Q: What are the two sequences?

A: The target is ThiS, a bacterial sulfur carrier protein: MIALQVNGRRVELAGPTPLIAYLETLGVSPRAVAVEHNGVIIDRSHYEEAELDEGDVVEIVRMVGGG

The starting binder is a nanobody: EVQLQASGGGLVQAGGSLRLSCAASRSIENIIFMGWYRQAPGKQRELVASIFRSGSTDYPDSVKGRFAISRDNAENTVYLQMNSLKPEDTAVYYCNTVTNDMDEFWGQGTQVTVSS

Here is the predicted structure of the unmutated complex.
């Protein structure tokens, strides 16, 4: 189990989790979100390389109204 | 309920500047994100500036170097400085905020019209 913060809330995951896989569990399209990972805004082209792990701080926002 | 009001739009000649402001009708707690979007007739709404709680900002290539987002933490107000405006920047500009509970607040937009 790992523990991290997503949008200021504690989240527990079974282990290190690819960002894309995590977004899928939230039911959101990677094209429809903006992500900051540990203080760094991740360019959408790099989402497939990002992984969530113990102690991470992640901010994920939906871009409502945009396609 | 909380509403956001964007203001500062208007008619400006190409090459000109405008500064947009976005204020909430009531205080919003635990904001994690503030953004500016625009929508031109017949186009999808697009994000043109974002600022996260950490202070990190981002812009699409179409406006990078011309637009600057900033905020006043004391007033929960976000600004968009738009320089070197082009006719292609003509749109209704909207602001939003997102809280740690994923509540999203939107309001009325402000029209920006850039003449050639």
């Amino acid at each position: 189990m790992i523990a991290l913060q997503v949008n200021g809330r504690r989240v527990e995951l079974a282990g290190p989790t690819p960002l894309i896989a995590y977004l899928e569990t939230l039911g959101v399209s990677p094209r429809a979100v903006a992500v900051e990972h540990n203080g760094v805004i991740i360019d959408r082209s790099h989402y497939e390389e990002a992984e969530l792990d113990e102690g991470d701080v992640v901010e994920i926002v939906r871009m409502v109204g945009g396609g | 309920e909380v509403q956001l009001q964007a203001s500062g739009g208007g008619l400006v000649q190409a090459g000109g500047s405008l500064r947009l402001s976005c204020a909430a009708s009531r205080s919003i707690e635990n904001i994690i994100f503030m953004g500016w979007y625009r929508q031109a007739p017949g186009k999808q709404r697009e994000l043109v500036a974002s600022i996260f709680r950490s202070g990190s900002t981002d812009y699409p290539d179409s406006v990078k170097g011309r637009f600057a987002i900033s905020r006043d933490n004391a007033e929960n107000t976000v600004y968009l400085q738009m320089n070197s405006l082009k006719p292609e920047d003509t749109a209704v500009y909207y602001c939003n905020t997102v809280t740690n509970d994923m509540d999203e607040f939107w309001g009325q937009g402000t029209q920006v019209t850039v003449s050639s």

Q: Where does the nanobody sit?

A: It covers target strand residues A34, E36, E59 and V61, and loop residues including N7, G39, I41, M63 and V64. Numbering runs sequentially along each chain, not by an antibody scheme. All structures and binding outcomes here are model predictions, not measurements. Each round is compared with the reference, the best design so far.

Q: What does I32Y look like alongside a second mutation, in I32->Y + D58->E?

A: Binder I32, in CDR1, rests against target N7, E59 and V61, while D58, in CDR2, touches target I41. The pair is predicted to be strongly deleterious, and no reliable pose emerges. Tyrosine may be too bulky here, but its effect cannot be separated from that of the longer acid.

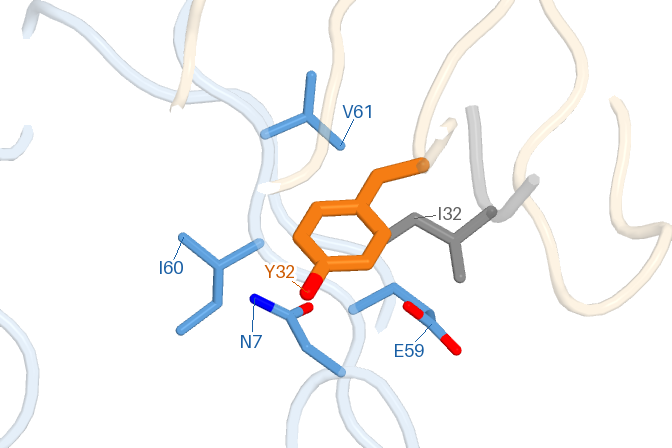
I32->Y near target N7, E59, I60 and V61, with the old side chain gray, the new one orange and target residues blue. Throughout, dashed lines are the polar contacts of just the one model drawn; the text follows the consensus of the predictions, so the two can differ.

Q: What about F52->I + N100->S?

A: Binder F52, in CDR2, lies across target A34, E36, I41 and E59, and N100, in CDR3, grazes N7 and R9. The predicted effect is strongly deleterious, leaving the binding mode uncertain. Losing the broad ring is the likelier cause, though neither mutation is isolated.

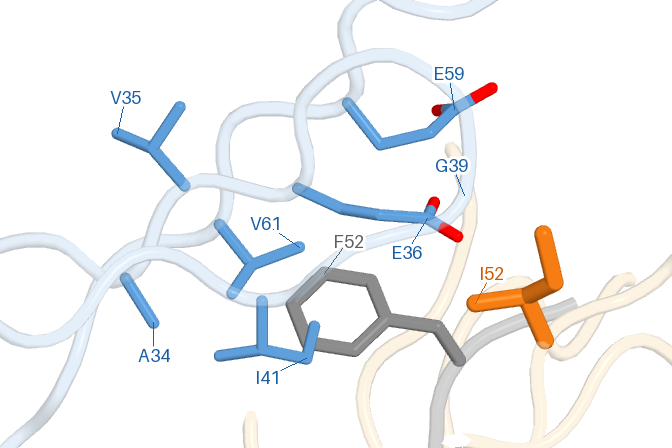
F52->I beside target A34, E36, I41 and E59.

Q: And F52->N alone?

A: This removes the same ring from target A34, E36, I41 and E59. It too is predicted to be strongly deleterious, with no dependable pose. A small polar amide probably cannot cover the nonpolar surface that phenylalanine buries.

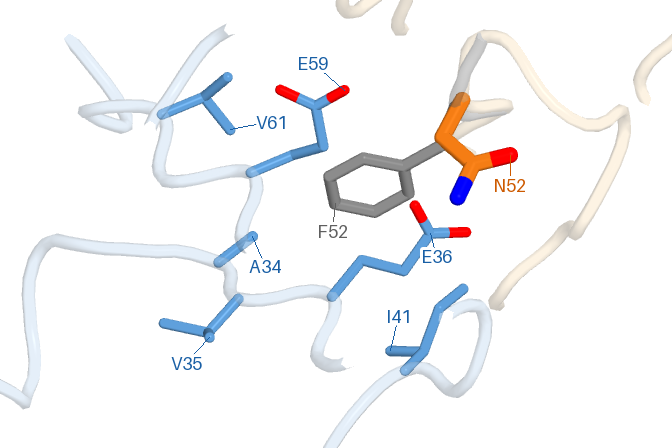
F52->N laid onto the earlier design's pose, near target A34, E36, I41 and E59.

Q: What happens with R53->Y?

A: Binder R53, in CDR2, forms a salt bridge with target E59. Tyrosine is predicted to be deleterious, and the complex cannot be placed with confidence. The acid presumably favors a positively charged partner.

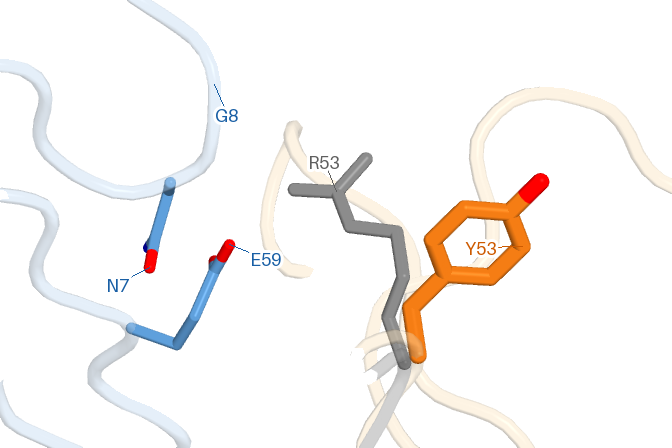
R53->Y near target N7, G8 and E59.

Q: How does S54->E fare?

A: Binder S54, also in CDR2, hydrogen bonds to target E36. The prediction is neutral, so the reference stays. Glutamate lies against E36, bringing like charges together. The contacts do not explain why that is tolerated, but the serine's bond appears dispensable.

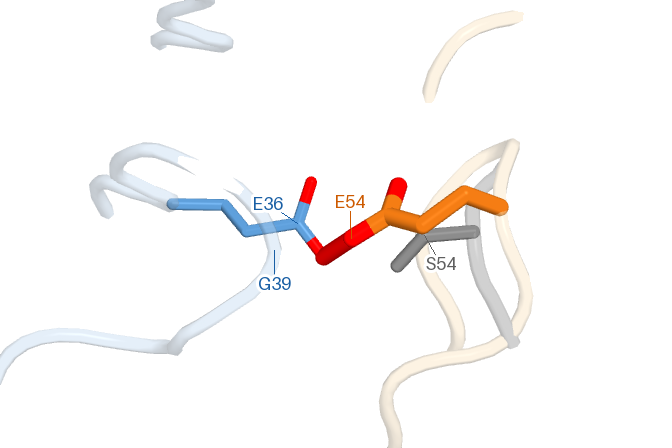
S54->E beside target E36 and G39.

Q: And S54->N + E104->Y?

A: Binder S54 has that bond to target E36, and E104, in CDR3, only brushes target R62. Together the mutations are predicted to be deleterious, without a trustworthy pose. Since position 54 accepts glutamate, the tyrosine may be responsible, but asparagine could have a cost of its own.

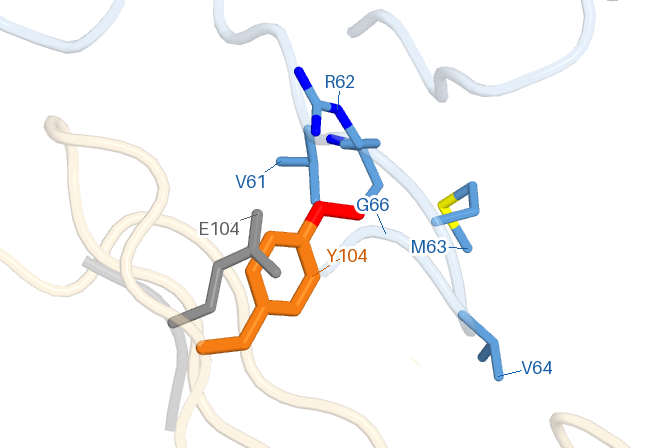
E104->Y near target V61, R62, M63 and V64.

Q: What does F33->W do?

A: Binder F33, in CDR1, sits against target V61. The mutation is predicted to be beneficial and becomes the reference. Tryptophan keeps that contact, while binder W106 picks up target G65 and binder D58 leaves I41. The larger ring plausibly covers the nonpolar valine more fully.

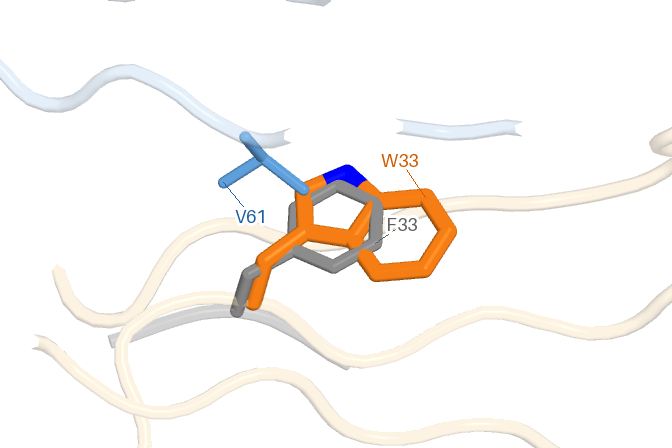
F33->W against target V61.

Q: With W33 in place, what about F52->L + E104->I?

A: Binder F52 now spans target A34, V35, E36, I41 and E59, and E104 skims R62 and G65. This pair is predicted to be strongly deleterious, and no clear pose results. Leucine is hydrophobic but lacks a flat face, which may matter, although I104 could contribute.

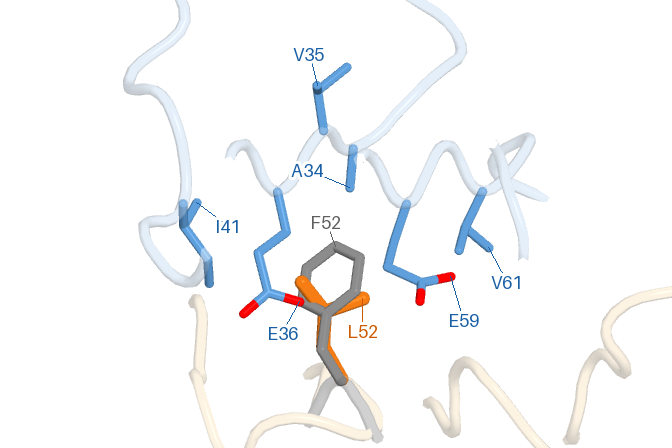
F52->L near target A34, V35, E36, I41 and E59.

Q: What about I32->L?

A: Binder I32 nestles against target N7, E59 and V61. Its isomer is predicted to be deleterious. Leucine touches the same residues, but binder N100 loses its contact with N7, and W106 with G65. The site seems sensitive to shape, preferring isoleucine's branching close to the backbone.

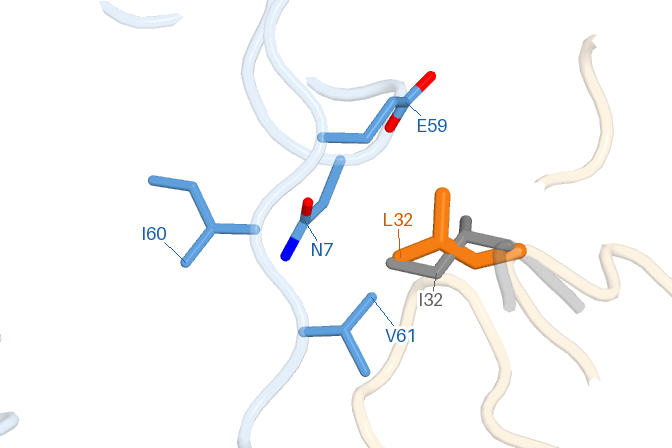
I32->L beside target N7, E59, I60 and V61.

Q: How does N100->Y turn out?

A: In the reference, binder N100 leans on target N7. The predicted outcome is deleterious. Tyrosine reaches both N7 and G8, but binder I32 loses N7 and the salt bridge from R53 to target E59 disappears. The ring probably gains its contact by displacing useful neighbors.

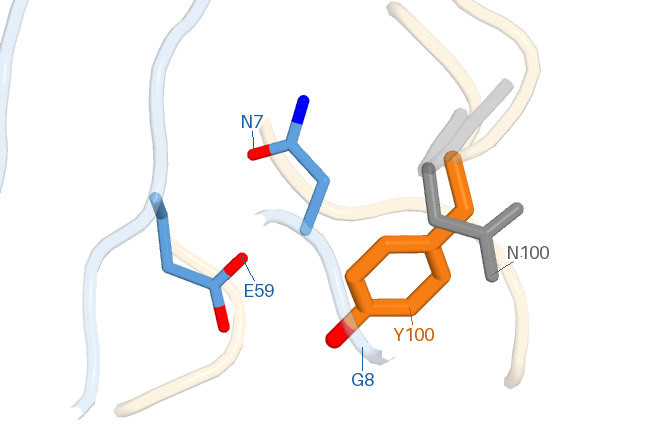
N100->Y near target N7, G8 and E59.

Q: And F52->H?

A: Binder F52 covers target A34, V35, E36, I41 and E59. Histidine is predicted to be strongly deleterious and gives no settled pose. It is aromatic but smaller and more polar, suggesting that this patch needs a ring that is both broad and hydrophobic.

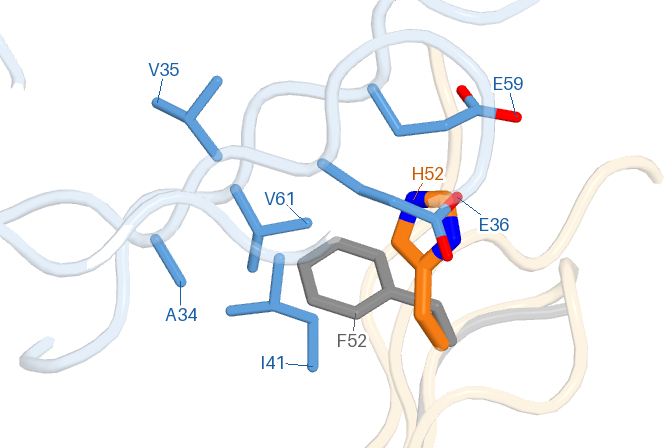
F52->H laid onto the earlier design's pose, near target A34, V35, E36, I41 and E59.

Q: What follows from S56->G?

A: Binder S56, in CDR2, hydrogen bonds to target E36 and the backbone of G39, and touches I41. The prediction is strongly deleterious, with the pose left in doubt. Glycine removes a hydroxyl that seems precisely placed, and may also loosen the loop.

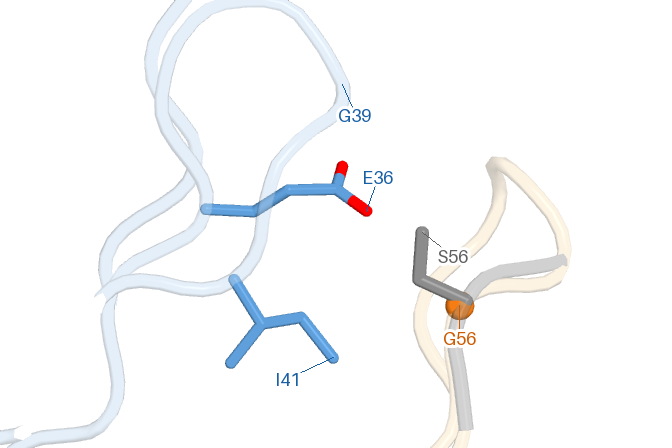
S56->G beside target E36, G39 and I41.

Q: What about N100->G + E104->D?

A: Binder N100 rests on target N7, and E104 lightly touches R62 and G65. The pair is predicted to be beneficial, and both mutations enter the reference. G100 hydrogen bonds to N7 through its backbone, D104 grazes V64, and binder F52 extends to V61. Shorter residues may let CDR3 settle closer, though neither can take the credit alone.

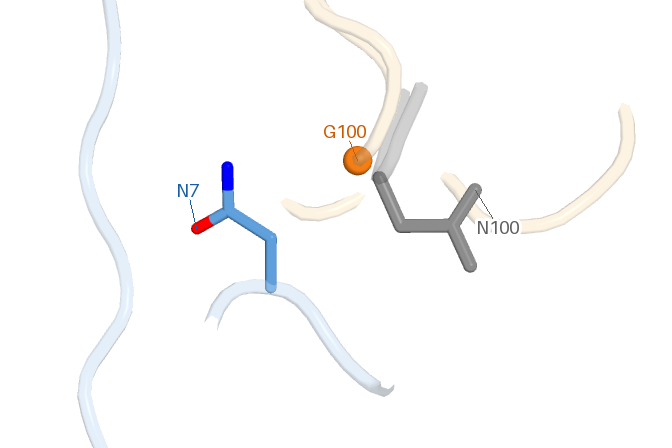
N100->G beside target N7.

Q: And M34->R?

A: Binder M34, in CDR1, makes no lasting contact with the target. Arginine is predicted to be beneficial and is carried forward. It has no stable target contact either, so the interface does not explain the gain.

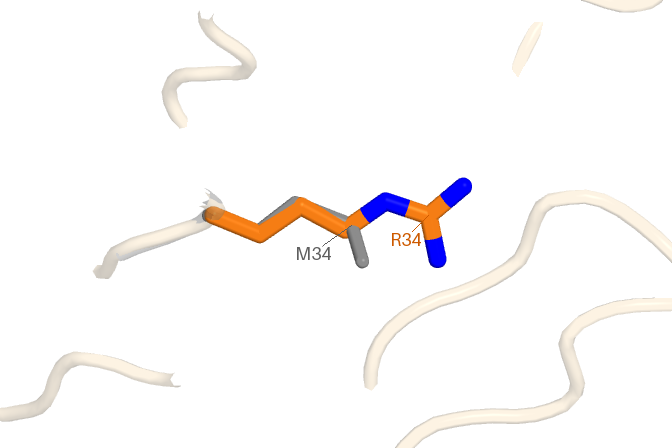
M34->R, with no target residue close enough to be drawn.

Q: What does G100->F do?

A: The backbone of binder G100 hydrogen bonds to target N7. Phenylalanine is predicted to be strongly deleterious. It lies against N7 and G8, and binder Y37 and W106 gain contacts with target V64, but binder N30 loses its hydrogen bond to N7's backbone. As with tyrosine, a ring here appears to crowd the neighboring contacts.

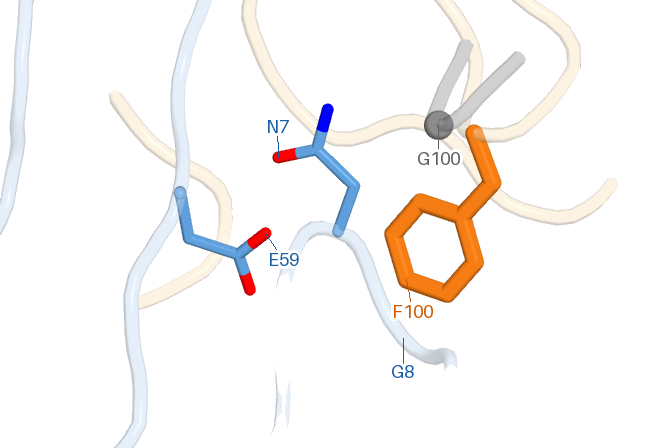
G100->F near target N7, G8 and E59.

Q: How about S56->Y + D101->L?

A: Binder S56 bonds to target E36 and G39 and touches I41, while D101, in CDR3, forms a salt bridge with target R9. The combination is predicted to be strongly deleterious. Y56 keeps only I41, and L101 lies against L26 and V28 instead. Binder Y37 and W106 gain V64, but G100 loses its bond to N7 and M102 leaves I60. The lost polar pairings probably outweigh the new packing, though the mutations' shares are unknown.

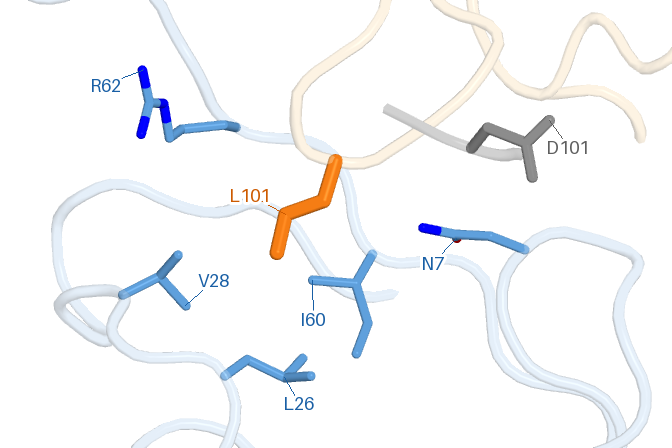
D101->L, with the old binder laid onto the new pose, near target N7, L26, V28, I60 and R62.

Q: What about T57->I + M102->P?

A: Binder T57, in CDR2, only skims target I41, and M102, in CDR3, packs against I60. This pair is predicted to be beneficial and becomes the reference. I57 still skims I41, P102 has no persistent target contact, and G100 loses its bond to N7. In the framework, binder Y37 hydrogen bonds to the backbone of target V64, and both Y37 and W106 pack against that valine. Proline may stiffen CDR3 helpfully, but neither mutation is isolated. The V64 contacts also appear in deleterious variants, so they cannot be the whole explanation.

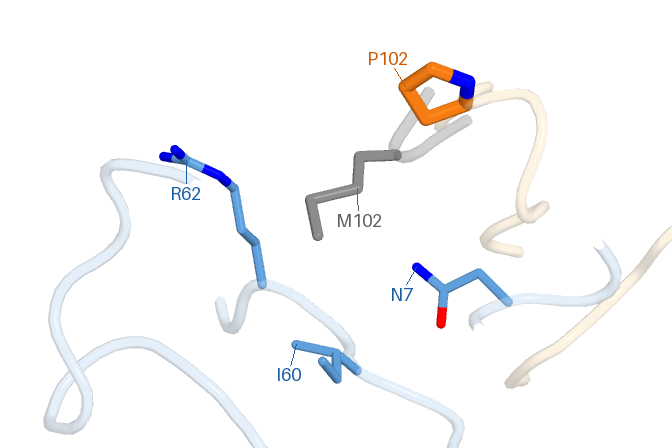
M102->P near target N7, I60 and R62.

Q: And W33->Y + F52->L?

A: Binder W33 now covers target V61 and M63, and F52 spans A34, V35, E36, I41 and E59. The predicted result is strongly deleterious, with no credible pose. Both positions lose nonpolar surface. That fits the earlier replacements of F52, but leaves tyrosine's own effect unknown.

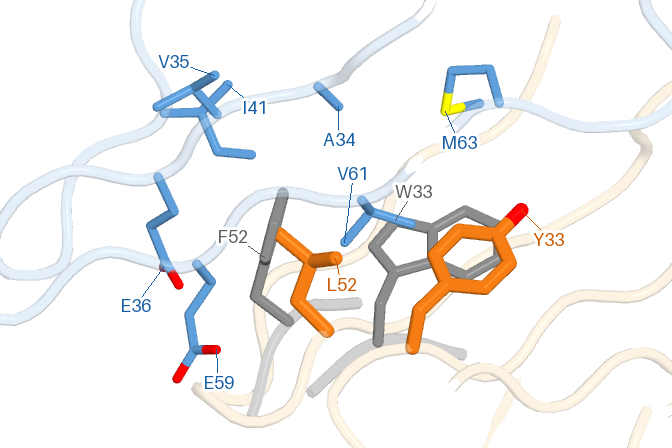
W33->Y + F52->L near target A34, E36, I41, E59, V61 and M63.

Q: Which design is best overall?

A: It carries F33->W + M34->R + T57->I + N100->G + M102->P + E104->D. It is predicted to bind far better than the start, with a confidently modelled interface. Its sequence is: EVQLQASGGGLVQAGGSLRLSCAASRSIENIIWRGWYRQAPGKQRELVASIFRSGSIDYPDSVKGRFAISRDNAENTVYLQMNSLKPEDTAVYYCNTVTGDPDDFWGQGTQVTVSS

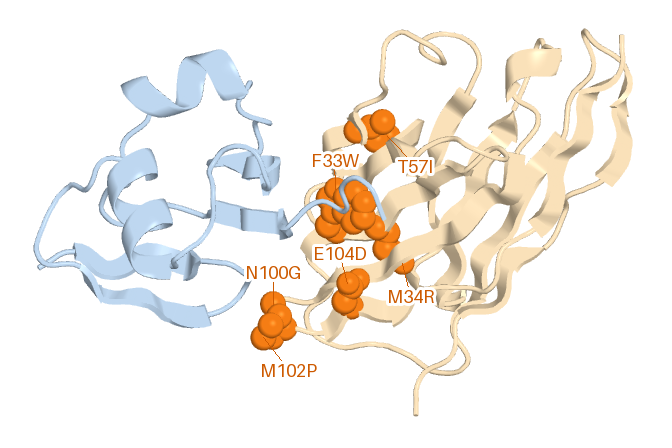
The whole final complex, with the target pale blue, the binder pale orange and side chains that differ from the start as orange spheres.

Q: What does this target want from a binder?

A: The predictions favor broad hydrophobic rings over the target's strands: phenylalanine at binder position 52, across A34, V35, E36, I41 and E59, and tryptophan at 33, over V61 and M63. Beside them, isoleucine at 32 fits against N7, E59 and V61, and binder V98 also touches V61.

Around that core, they favor matched polar partners: serine at binder 56 for target E36 and G39, and arginine at 53 for E59. Binder D101 pairs with R9 and N30 bonds to N7's backbone, though neither is changed alone. In the framework, Y37 and W106 meet target V64, and Q44 touches G66. Glycine suits binder position 100, while 54 tolerates glutamate as well as serine. Binder R34 is favored for no evident reason, and I57, P102 and D104 are supported only in combinations.

The predictions argue against smaller or more polar residues at 52, leucine at 32, rings at 100, and giving up the serine at 56 or the positive charge at 53. Added packing is not favored when it disrupts the polar pairings around it.